# Antibody mutants against UPF0235 protein ENG12_04990

Target, from an Altiarchaeales archaeon: MKVLKCIRSRKDGVVIDILVTPDSKREGFRYDEGSGRLRVWVSEPASKGKANKAILKKFSKIFGNCEIISGKSSRRKTILIKGACIEEVVRIFRRLE

Starting Fv, numbered sequentially along each chain: VH: QVQLVQSGAEVKKPGSSVKVSCKASGGTFSNSLTSWVRQAPGQGLEWMGWISSSDGKTNYAQKFQGRVIITADESSNTAYMELNSLKSEDTAVYYCAKQPVYELSDGSYAYDETREIWGQGTMVTVSS VL: DIVLTQTPLSLPVSLGDQASISCRSSQSLEDFFGKRLLHWYLQKPGQSPKLLIYKVSDRASGVPDRFSGSGSGTDFTLKISRVEAEDLGVYFCSQIGYKLRLTFGAGTKLELK

The two are predicted to dock like this:
């Protein structure tokens, strides 16, 4: 059984705490047990909101309506998946190793 | 320990509706998706949709959109699948299945595919 | 939506044989978030389906090690190293797509010659 501490339920959807590594040669993600955050690698630079746009694009492709609600200027961000139920988000993230 | 018990077999006429129940007994789930899957005689499995226990959100397979209604009653631990405008090709065994998501005391979530539970199936026969 | 194509649809065997069942998806089951959830179910006569293999290769609780799953991309395989009588039934692959929309293969009937 995998424990996911980065995911929380809210009235308006589900929130995910992430830790972003921009400017990466390889894109991907991994649950980081030390921080309790989903580590996310993107190839885009941090500057001018490029990494934020890339993250939202990748999450929205899977979940639809997503928004960064905290940490827009930080590597530590919180993503809101609007209208999602907790079961759908936790099950999708069972793909994490 | 936890079991899903479905309502009994039904014989229906074309054009009518059927509502199959699926009750969890022997324990409770704090959060789960209840999926409905059917199987026509001699055929494969066909996903119809699911409902979330946490907020009642549904997702329906395109084939059944507009004909299927999946609901749940949290107080009785029972989910329902209603299929309208029945045709002979709707003759099938209808299964419910649950995969629970556990909320732990520290507010984290756990998921274990091996805890998936299926109901015994409900035969629905649509005869002309 | 993703289509899962199983081959063969019927697999006659003798007890003790090795069996191999293929599941091919119409699109790659890999994306930014990794591999999609590809599962295998066994349905014995008169029973509901039971999870056999999850996440491509992980055995469900109580599943003997003669069952193995493998694959990536579009091609997935379930192998039974030595078929026993209790292994007879219909095998289904399934995948969980975006928004948890499920797809099943048509099934492979493992039966005695």
């Amino acid at each position: 059984m995998k424990v996911l501490k980065c995911i929380r339920s809210r009235k308006d959807g589900v929130v995910i705490d992430i830790l972003v590594t921009p400017d990466s040669k390889r894109e991907g993600f991994r649950y980081d047990e030390g921080s309790g955050r989903l580590r996310v690698w993107v190839s885009e630079p941090a500057s001018k909101g490029k990494a934020n746009k890339a993250i939202l694009k990748k999450f929205s492709k899977i979940f639809g309506n997503c928004e960064i609600i905290s940490g827009k200027s930080s590597r530590r961000k919180t993503i809101l998946i609007k209208g999602a139920c907790i079961e759908e988000v936790v099950r999708i993230f069972r793909r994490l190793e | 320990q936890v079991q899903l018990v479905q309502s009994g077999a039904e014989v229906k006429k074309p054009g009518s509706s059927v509502k199959v129940s699926c009750k969890a007994s022997g324990g409770t789930f704090s959060n789960s998706l209840t999926s409905w899957v059917r199987q026509a005689p001699g055929q494969g499995l066909e996903w119809m949709g699911w409902i979330s226990s946490s907020d009642g959100k549904t997702n329906y397979a395109q084939k059944f959109q507009g004909r299927v209604i999946i609901t749940a009653d949290e107080s009785s631990n029972t989910a329902y699948m209603e299929l309208n405008s029945l045709k002979s090709e709707d003759t099938a065994v209808y299964y419910c299945a649950k995969q629970p998501v556990y909320e732990l005391s520290d507010g984290s979530y756990a998921y274990d595919e091996t805890r998936e539970i299926w109901g015994q199936g409900t035969m629905v026969t649509v005869s002309s | 939506d993703i289509v899962l194509t199983q081959t063969p649809l019927s697999l006659p065997v003798s007890l003790g044989d090795q069996a191999s069942i293929s599941c091919r998806s119409s699109q790659s089951l890999e994306d930014f978030f990794g591999k999609r959830l590809l599962h295998w179910y066994l349905q014995k006569p008169g029973q509901s389906p039971k999870l056999l293999i999850y996440k491509v290769s992980d055995r469900a609780s109580g599943v003997p090690d003669r069952f193995s799953g493998s694959g990536s991309g579009t091609d997935f395989t379930l192998k039974i190293s030595r078929v026993e009588a209790e292994d007879l039934g219909v095998y289904f692959c399934s995948q969980i797509g975006y928004k948890l929309r499920l797809t099943f293969g048509a099934g492979t009937k493992l039966e005695l010659k």

All structures and outcomes here are computed predictions, with no experimental confirmation.

## Heavy S52D + Y102L

Problem: Does heavy S52D + Y102L reduce predicted binding?

Solution: Yes, sharply, and no reliable pose emerges. The parent (the best design so far) stays. Heavy S52 packs against target C85 and hydrogen-bonds to E87, which aspartate might repel. Heavy Y102 has no steady contact, but neither mutation is tested alone.

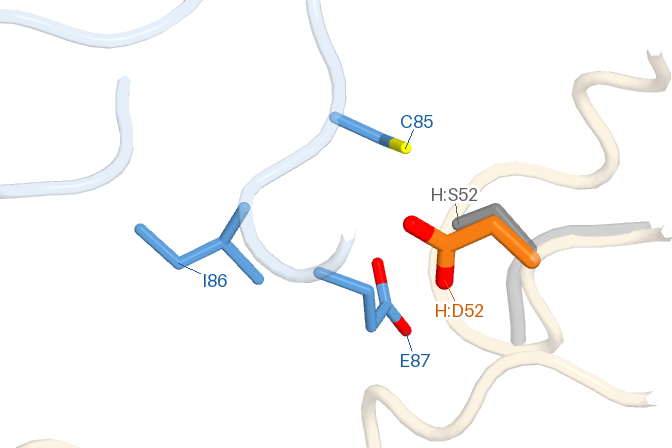
Heavy S52D on the parent's pose near target C85 and E87, with the old side chain gray, the new orange and the target blue. Dashes in these pictures mark polar contacts in a single prediction; the discussion ignores those that don't recur across predictions.

## Light F32H

Problem: Does light F32H impair modelled binding?

Solution: Yes, severely, leaving the pose uncertain. Light F32 lies against target E27, G28, V40 and K58. Histidine keeps a ring but is probably too polar for this patch.

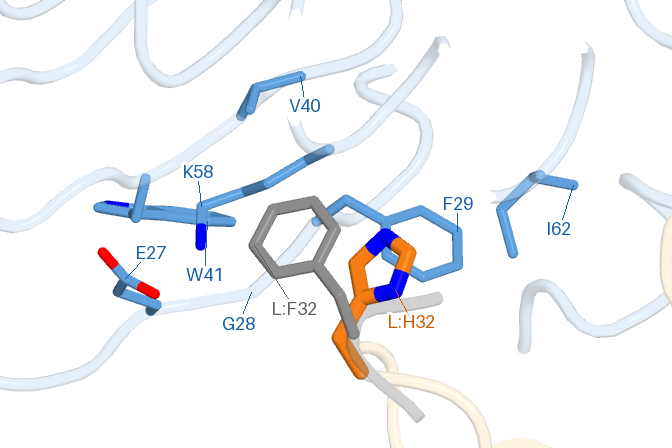
Light F32H on the parent's pose near target E27, V40 and K58.

## Light F32M

Problem: True or false: light F32M is predicted to outperform the parent.

Solution: False; they roughly tie, and the parent stays. Methionine keeps target K58 and trades the other contacts for I62, while light F33 loses target F59 and F93. A flexible, nonpolar chain apparently can replace the ring.

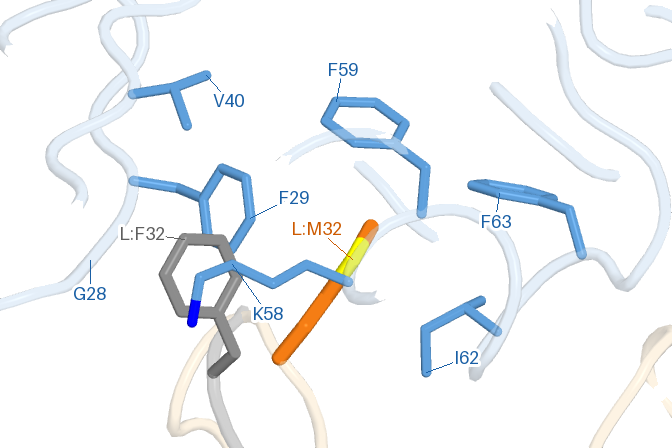
Light F32M near target K58 and I62.

## Heavy S32R + S54T

Problem: True or false: heavy S32R + S54T would favor binding in the model.

Solution: False; it strongly disfavors it, with no dependable pose. Both serines hydrogen-bond to target E87, heavy S32 through its backbone. Either larger replacement could crowd this site.

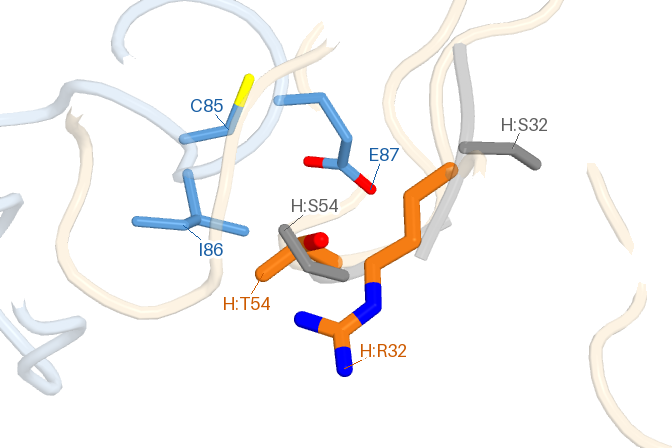
Heavy S32R + S54T on the parent's pose near target E87.

## Heavy S54I + Y109D

Problem: Comment on whether heavy S54I + Y109D favors predicted binding.

Solution: It greatly disfavors it, and the pose is unresolved. Isoleucine lacks the hydroxyl that heavy S54 offers target E87. Heavy Y109 pairs with the backbone of target L4 and covers I86 and V90, nonpolar neighbors ill suited to aspartate. Either change could be responsible.

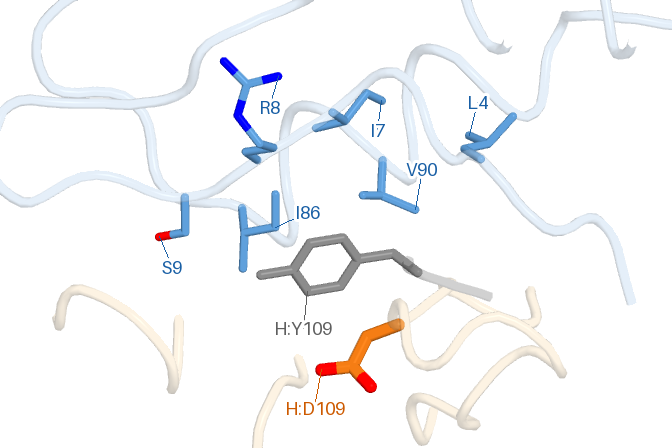
Heavy Y109D on the parent's pose near target L4, I86 and V90.

## Light D31N + F33L

Problem: Determine whether predicted binding rises after light D31N + F33L.

Solution: No, it falls steeply, without a reliable pose. Light D31 has no steady contact, whereas light F33 nestles among target F29, F59, I62 and F93. Leucine may underfill that hydrophobic cluster, though it is not tested alone.

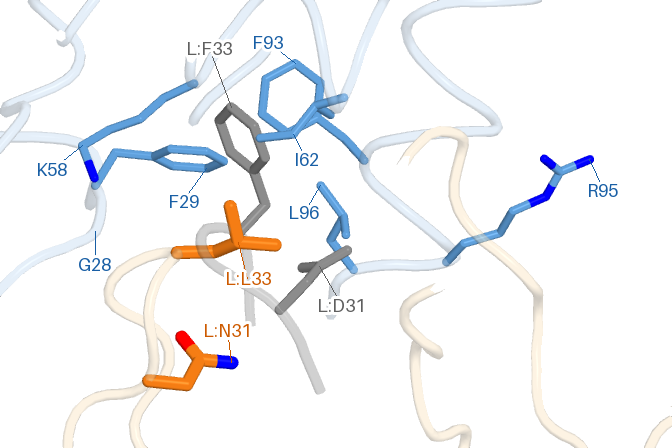
Light D31N + F33L near target F29, I62 and F93.

## Heavy K57S + light F33Y

Problem: Does heavy K57S + light F33Y reduce expected binding?

Solution: Yes, drastically, and no pose is trustworthy. Heavy K57 only grazes target G83 to C85 and E88. Tyrosine may force a hydroxyl into light F33's nonpolar surroundings, but losing the lysine could also matter.

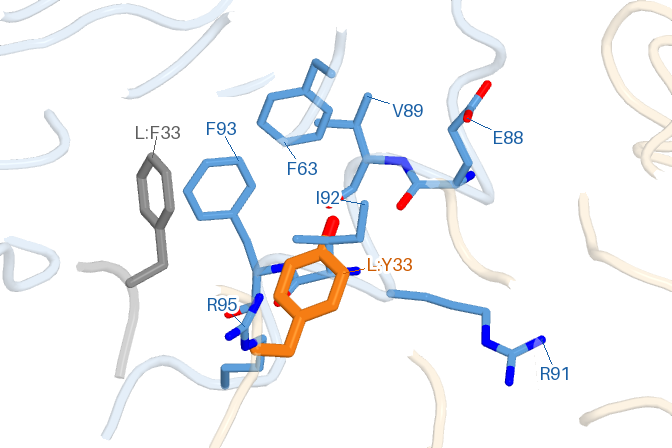
Light F33Y on the parent's pose near target F63, I92 and F93.

## Heavy L33I + light F32L

Problem: Does heavy L33I + light F32L impair predicted binding?

Solution: Yes, badly, leaving no clear pose. Heavy L33 rests on target E87 and R91, and light F32 on the patch around V40. Both replacements stay nonpolar, so altered shape at either site is a plausible cause.

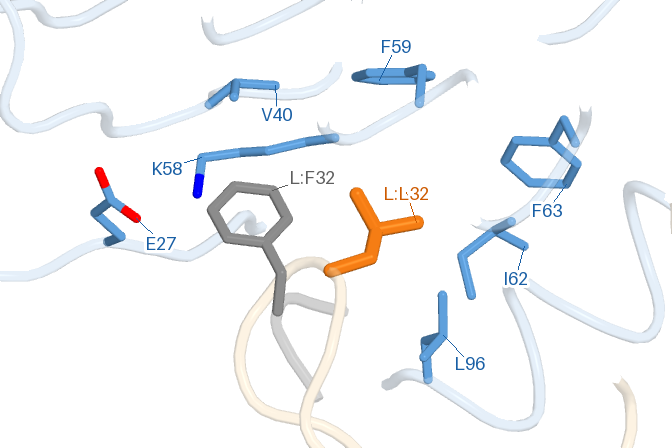
Light F32L near target E27, V40 and K58.

## Heavy D55S

Problem: True or false: heavy D55S is predicted to outperform the parent.

Solution: True, and it becomes the parent. Both residues merely brush target C85. Elsewhere, heavy Y102 gains target M1, while light F33 loses F93 and light L100 loses I92. These contacts do not explain the gain; shedding negative charge near target E87 and E88 might.

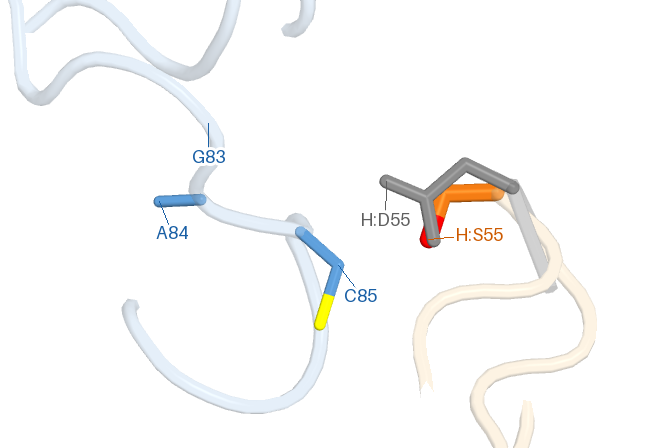
Heavy D55S near target G83, A84 and C85.

## Light F32K + I96L

Problem: True or false: light F32K + I96L would favor modelled binding.

Solution: False; it heavily disfavors it, with no settled pose. Light F32 now contacts target E27, G28, F29 and K58, and lysine could be repelled by K58. Light I96 only skims target R91, but its mutation may contribute.

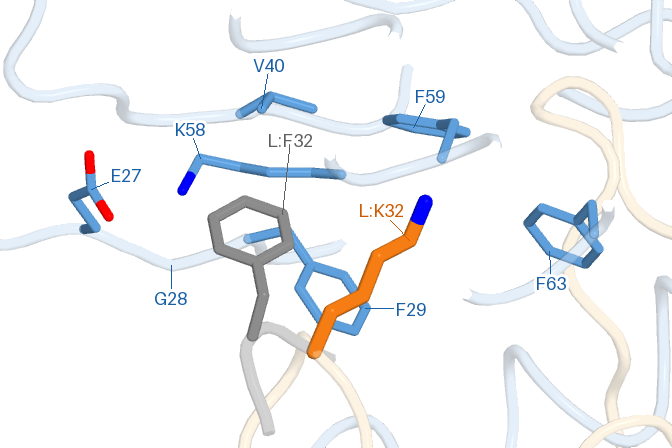
Light F32K on the parent's pose near target F29 and K58.

## Light I96V

Problem: Comment on whether light I96V favors predicted binding.

Solution: It makes little difference, so the parent stays. Valine still grazes target R91 and now also R95. Such glancing contact seems not to need isoleucine's extra carbon.

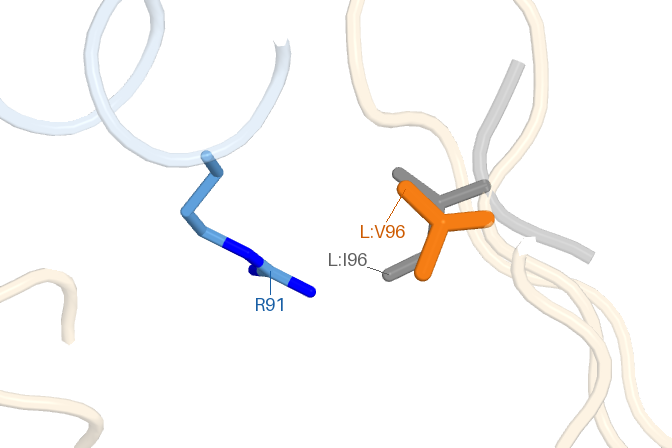
Light I96V near target R91.

## Light Y98L + L100A

Problem: Determine whether expected binding rises after light Y98L + L100A.

Solution: Yes, it rises, and both mutations are kept. Light L98 retains target I62. Light A100 retains target E88 and R91 and adds a backbone hydrogen bond to R91. Heavy E113 gains target K2 and R94, and light F33 gains F63. Smaller side chains may allow a closer fit, though neither can be credited alone.

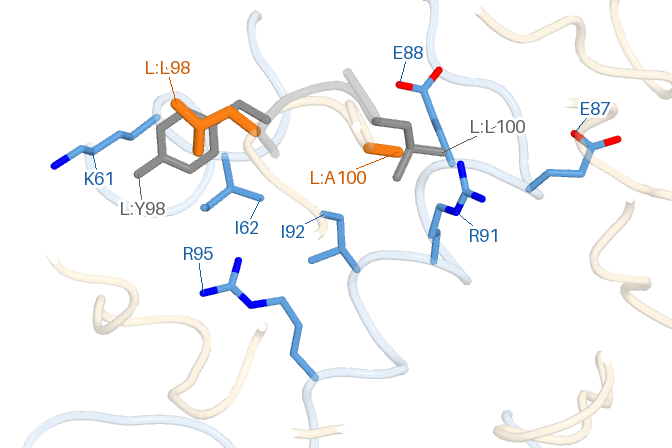
Light Y98L + L100A near target I62, E88 and R91.

## Heavy Y111W + light L37Q

Problem: Does heavy Y111W + light L37Q reduce predicted binding?

Solution: Yes, it reduces it. Tryptophan keeps the tyrosine's backbone pairing with target K2 and its packing on K2, L4, V90 and R94, and adds F93. Light Q37 still touches target R95, and heavy D106 gains a salt bridge to target K5. The contacts leave the decline unexplained.

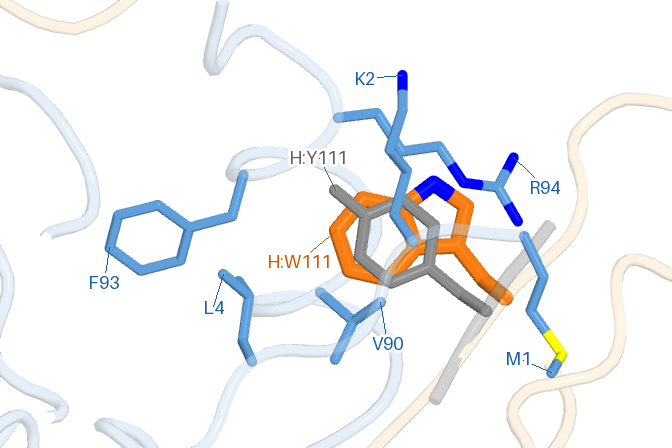
Heavy Y111W near target L4, V90, F93 and R94.

## Heavy Y111Q + light R36Y

Problem: Does heavy Y111Q + light R36Y impair modelled binding?

Solution: Yes, greatly. Heavy Q111 keeps only target V90, losing the backbone pairing and the other packing. Light Y36 loses arginine's faint contact with target E97. The missing ring at heavy 111 is the likelier cause, although it is not isolated.

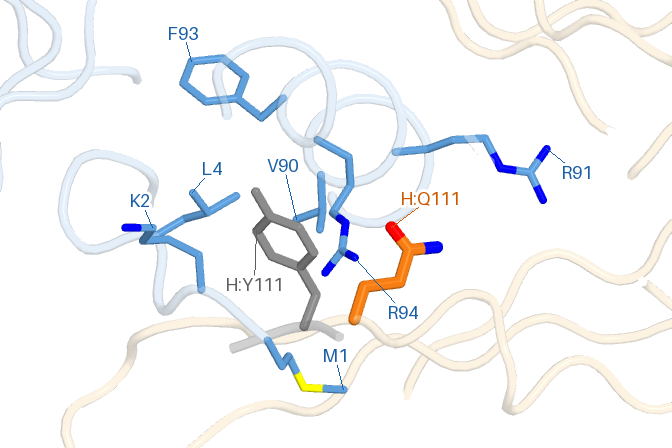
Heavy Y111Q near target K2, L4, V90 and R94.

## Heavy Q99E + A110S

Problem: True or false: heavy Q99E + A110S is predicted to outperform the parent.

Solution: True, and both mutations carry forward. Glutamate turns hydrogen bonds with target R91 and R94 into salt bridges. Heavy S110 touches target V3 instead of M1, and heavy Y111 gains a hydrogen bond to target F93's backbone. Charge pairing plausibly helps, though the serine may share the credit.

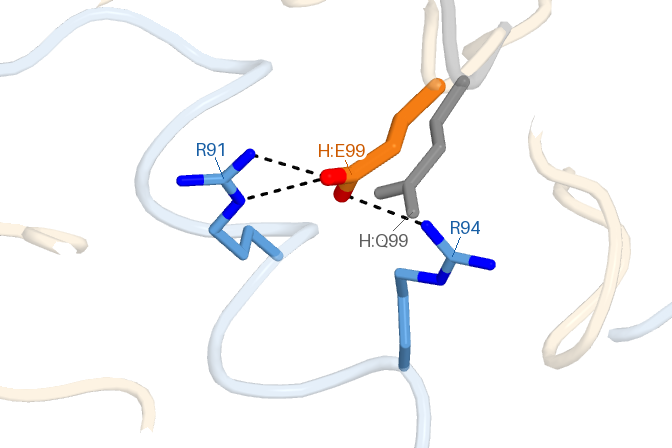
Heavy Q99E near target R91 and R94.

## Light D58N

Problem: True or false: light D58N would favor predicted binding.

Solution: False; it disfavors it. Asparagine removes a like charge near target E97 but makes no steady contact. Light F32 and R36 lose target F29, and light L37 loses I62. That loosened packing may outweigh any relief of repulsion.

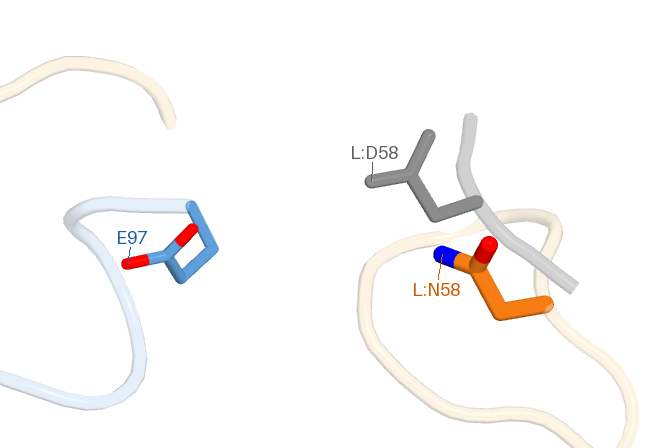
Light D58N near target E97.

## Heavy S54I + Y109F

Problem: Comment on whether heavy S54I + Y109F favors modelled binding.

Solution: It strongly disfavors it. Heavy I54 touches target E87 without hydrogen-bonding, and heavy S53 loses its bond to E87 too. Heavy F109 gives up backbone pairing with target L4 and packing on I7 and I86, barely reaching K2 and V3. Either lost hydroxyl could be responsible.

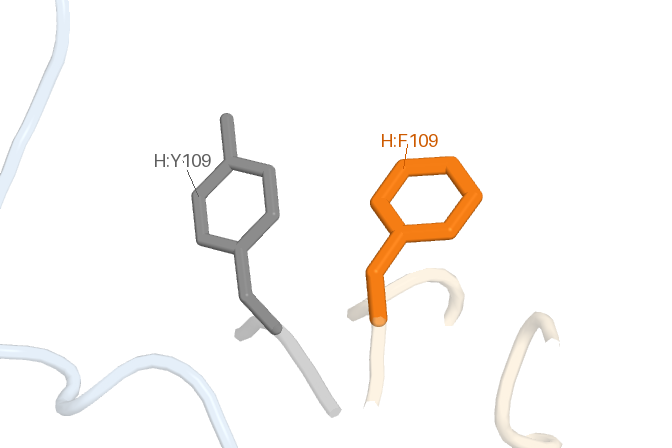
Heavy Y109F, with the parent laid onto the mutant's pose.

## What the target wants

The best design carries heavy D55S + Q99E + A110S and light Y98L + L100A. It has a confidently modelled interface and is predicted to bind far better than the start.

Final sequence: VH: QVQLVQSGAEVKKPGSSVKVSCKASGGTFSNSLTSWVRQAPGQGLEWMGWISSSSGKTNYAQKFQGRVIITADESSNTAYMELNSLKSEDTAVYYCAKEPVYELSDGSYSYDETREIWGQGTMVTVSS VL: DIVLTQTPLSLPVSLGDQASISCRSSQSLEDFFGKRLLHWYLQKPGQSPKLLIYKVSDRASGVPDRFSGSGSGTDFTLKISRVEAEDLGVYFCSQIGLKARLTFGAGTKLELK

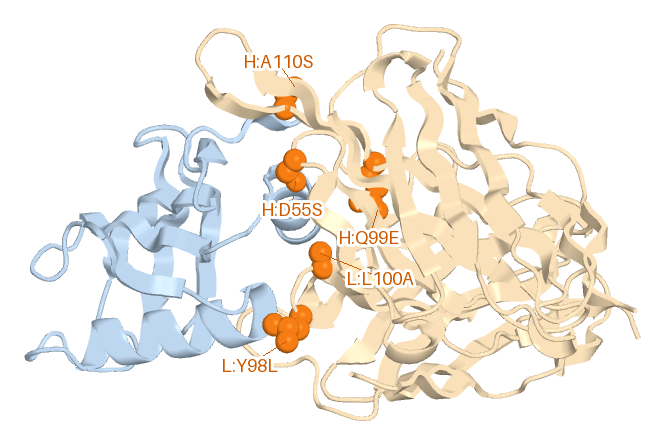
The final complex, with the target pale blue, the binder pale orange and mutated side chains as orange spheres.

The predictions favor small hydroxyl side chains at heavy 52 to 54 around target E87, serine over aspartate at heavy 55, and glutamate at heavy 99 against target R91 and R94. Tyrosines at heavy 109 and 111 pair with the backbone of target L4 and K2 and cover I86 and V90.

On the light chain, they favor phenylalanine or methionine at 32, phenylalanine at 33 against target F29, F59, I62 and F63, and the smaller leucine and alanine pair at 98 and 100.

They argue against histidine at light 32 and asparagine at light 58. Less certainly, since these mutations come in pairs, they discourage bulk or negative charge beside target E87 and any replacement of light F33 or heavy Y109 and Y111.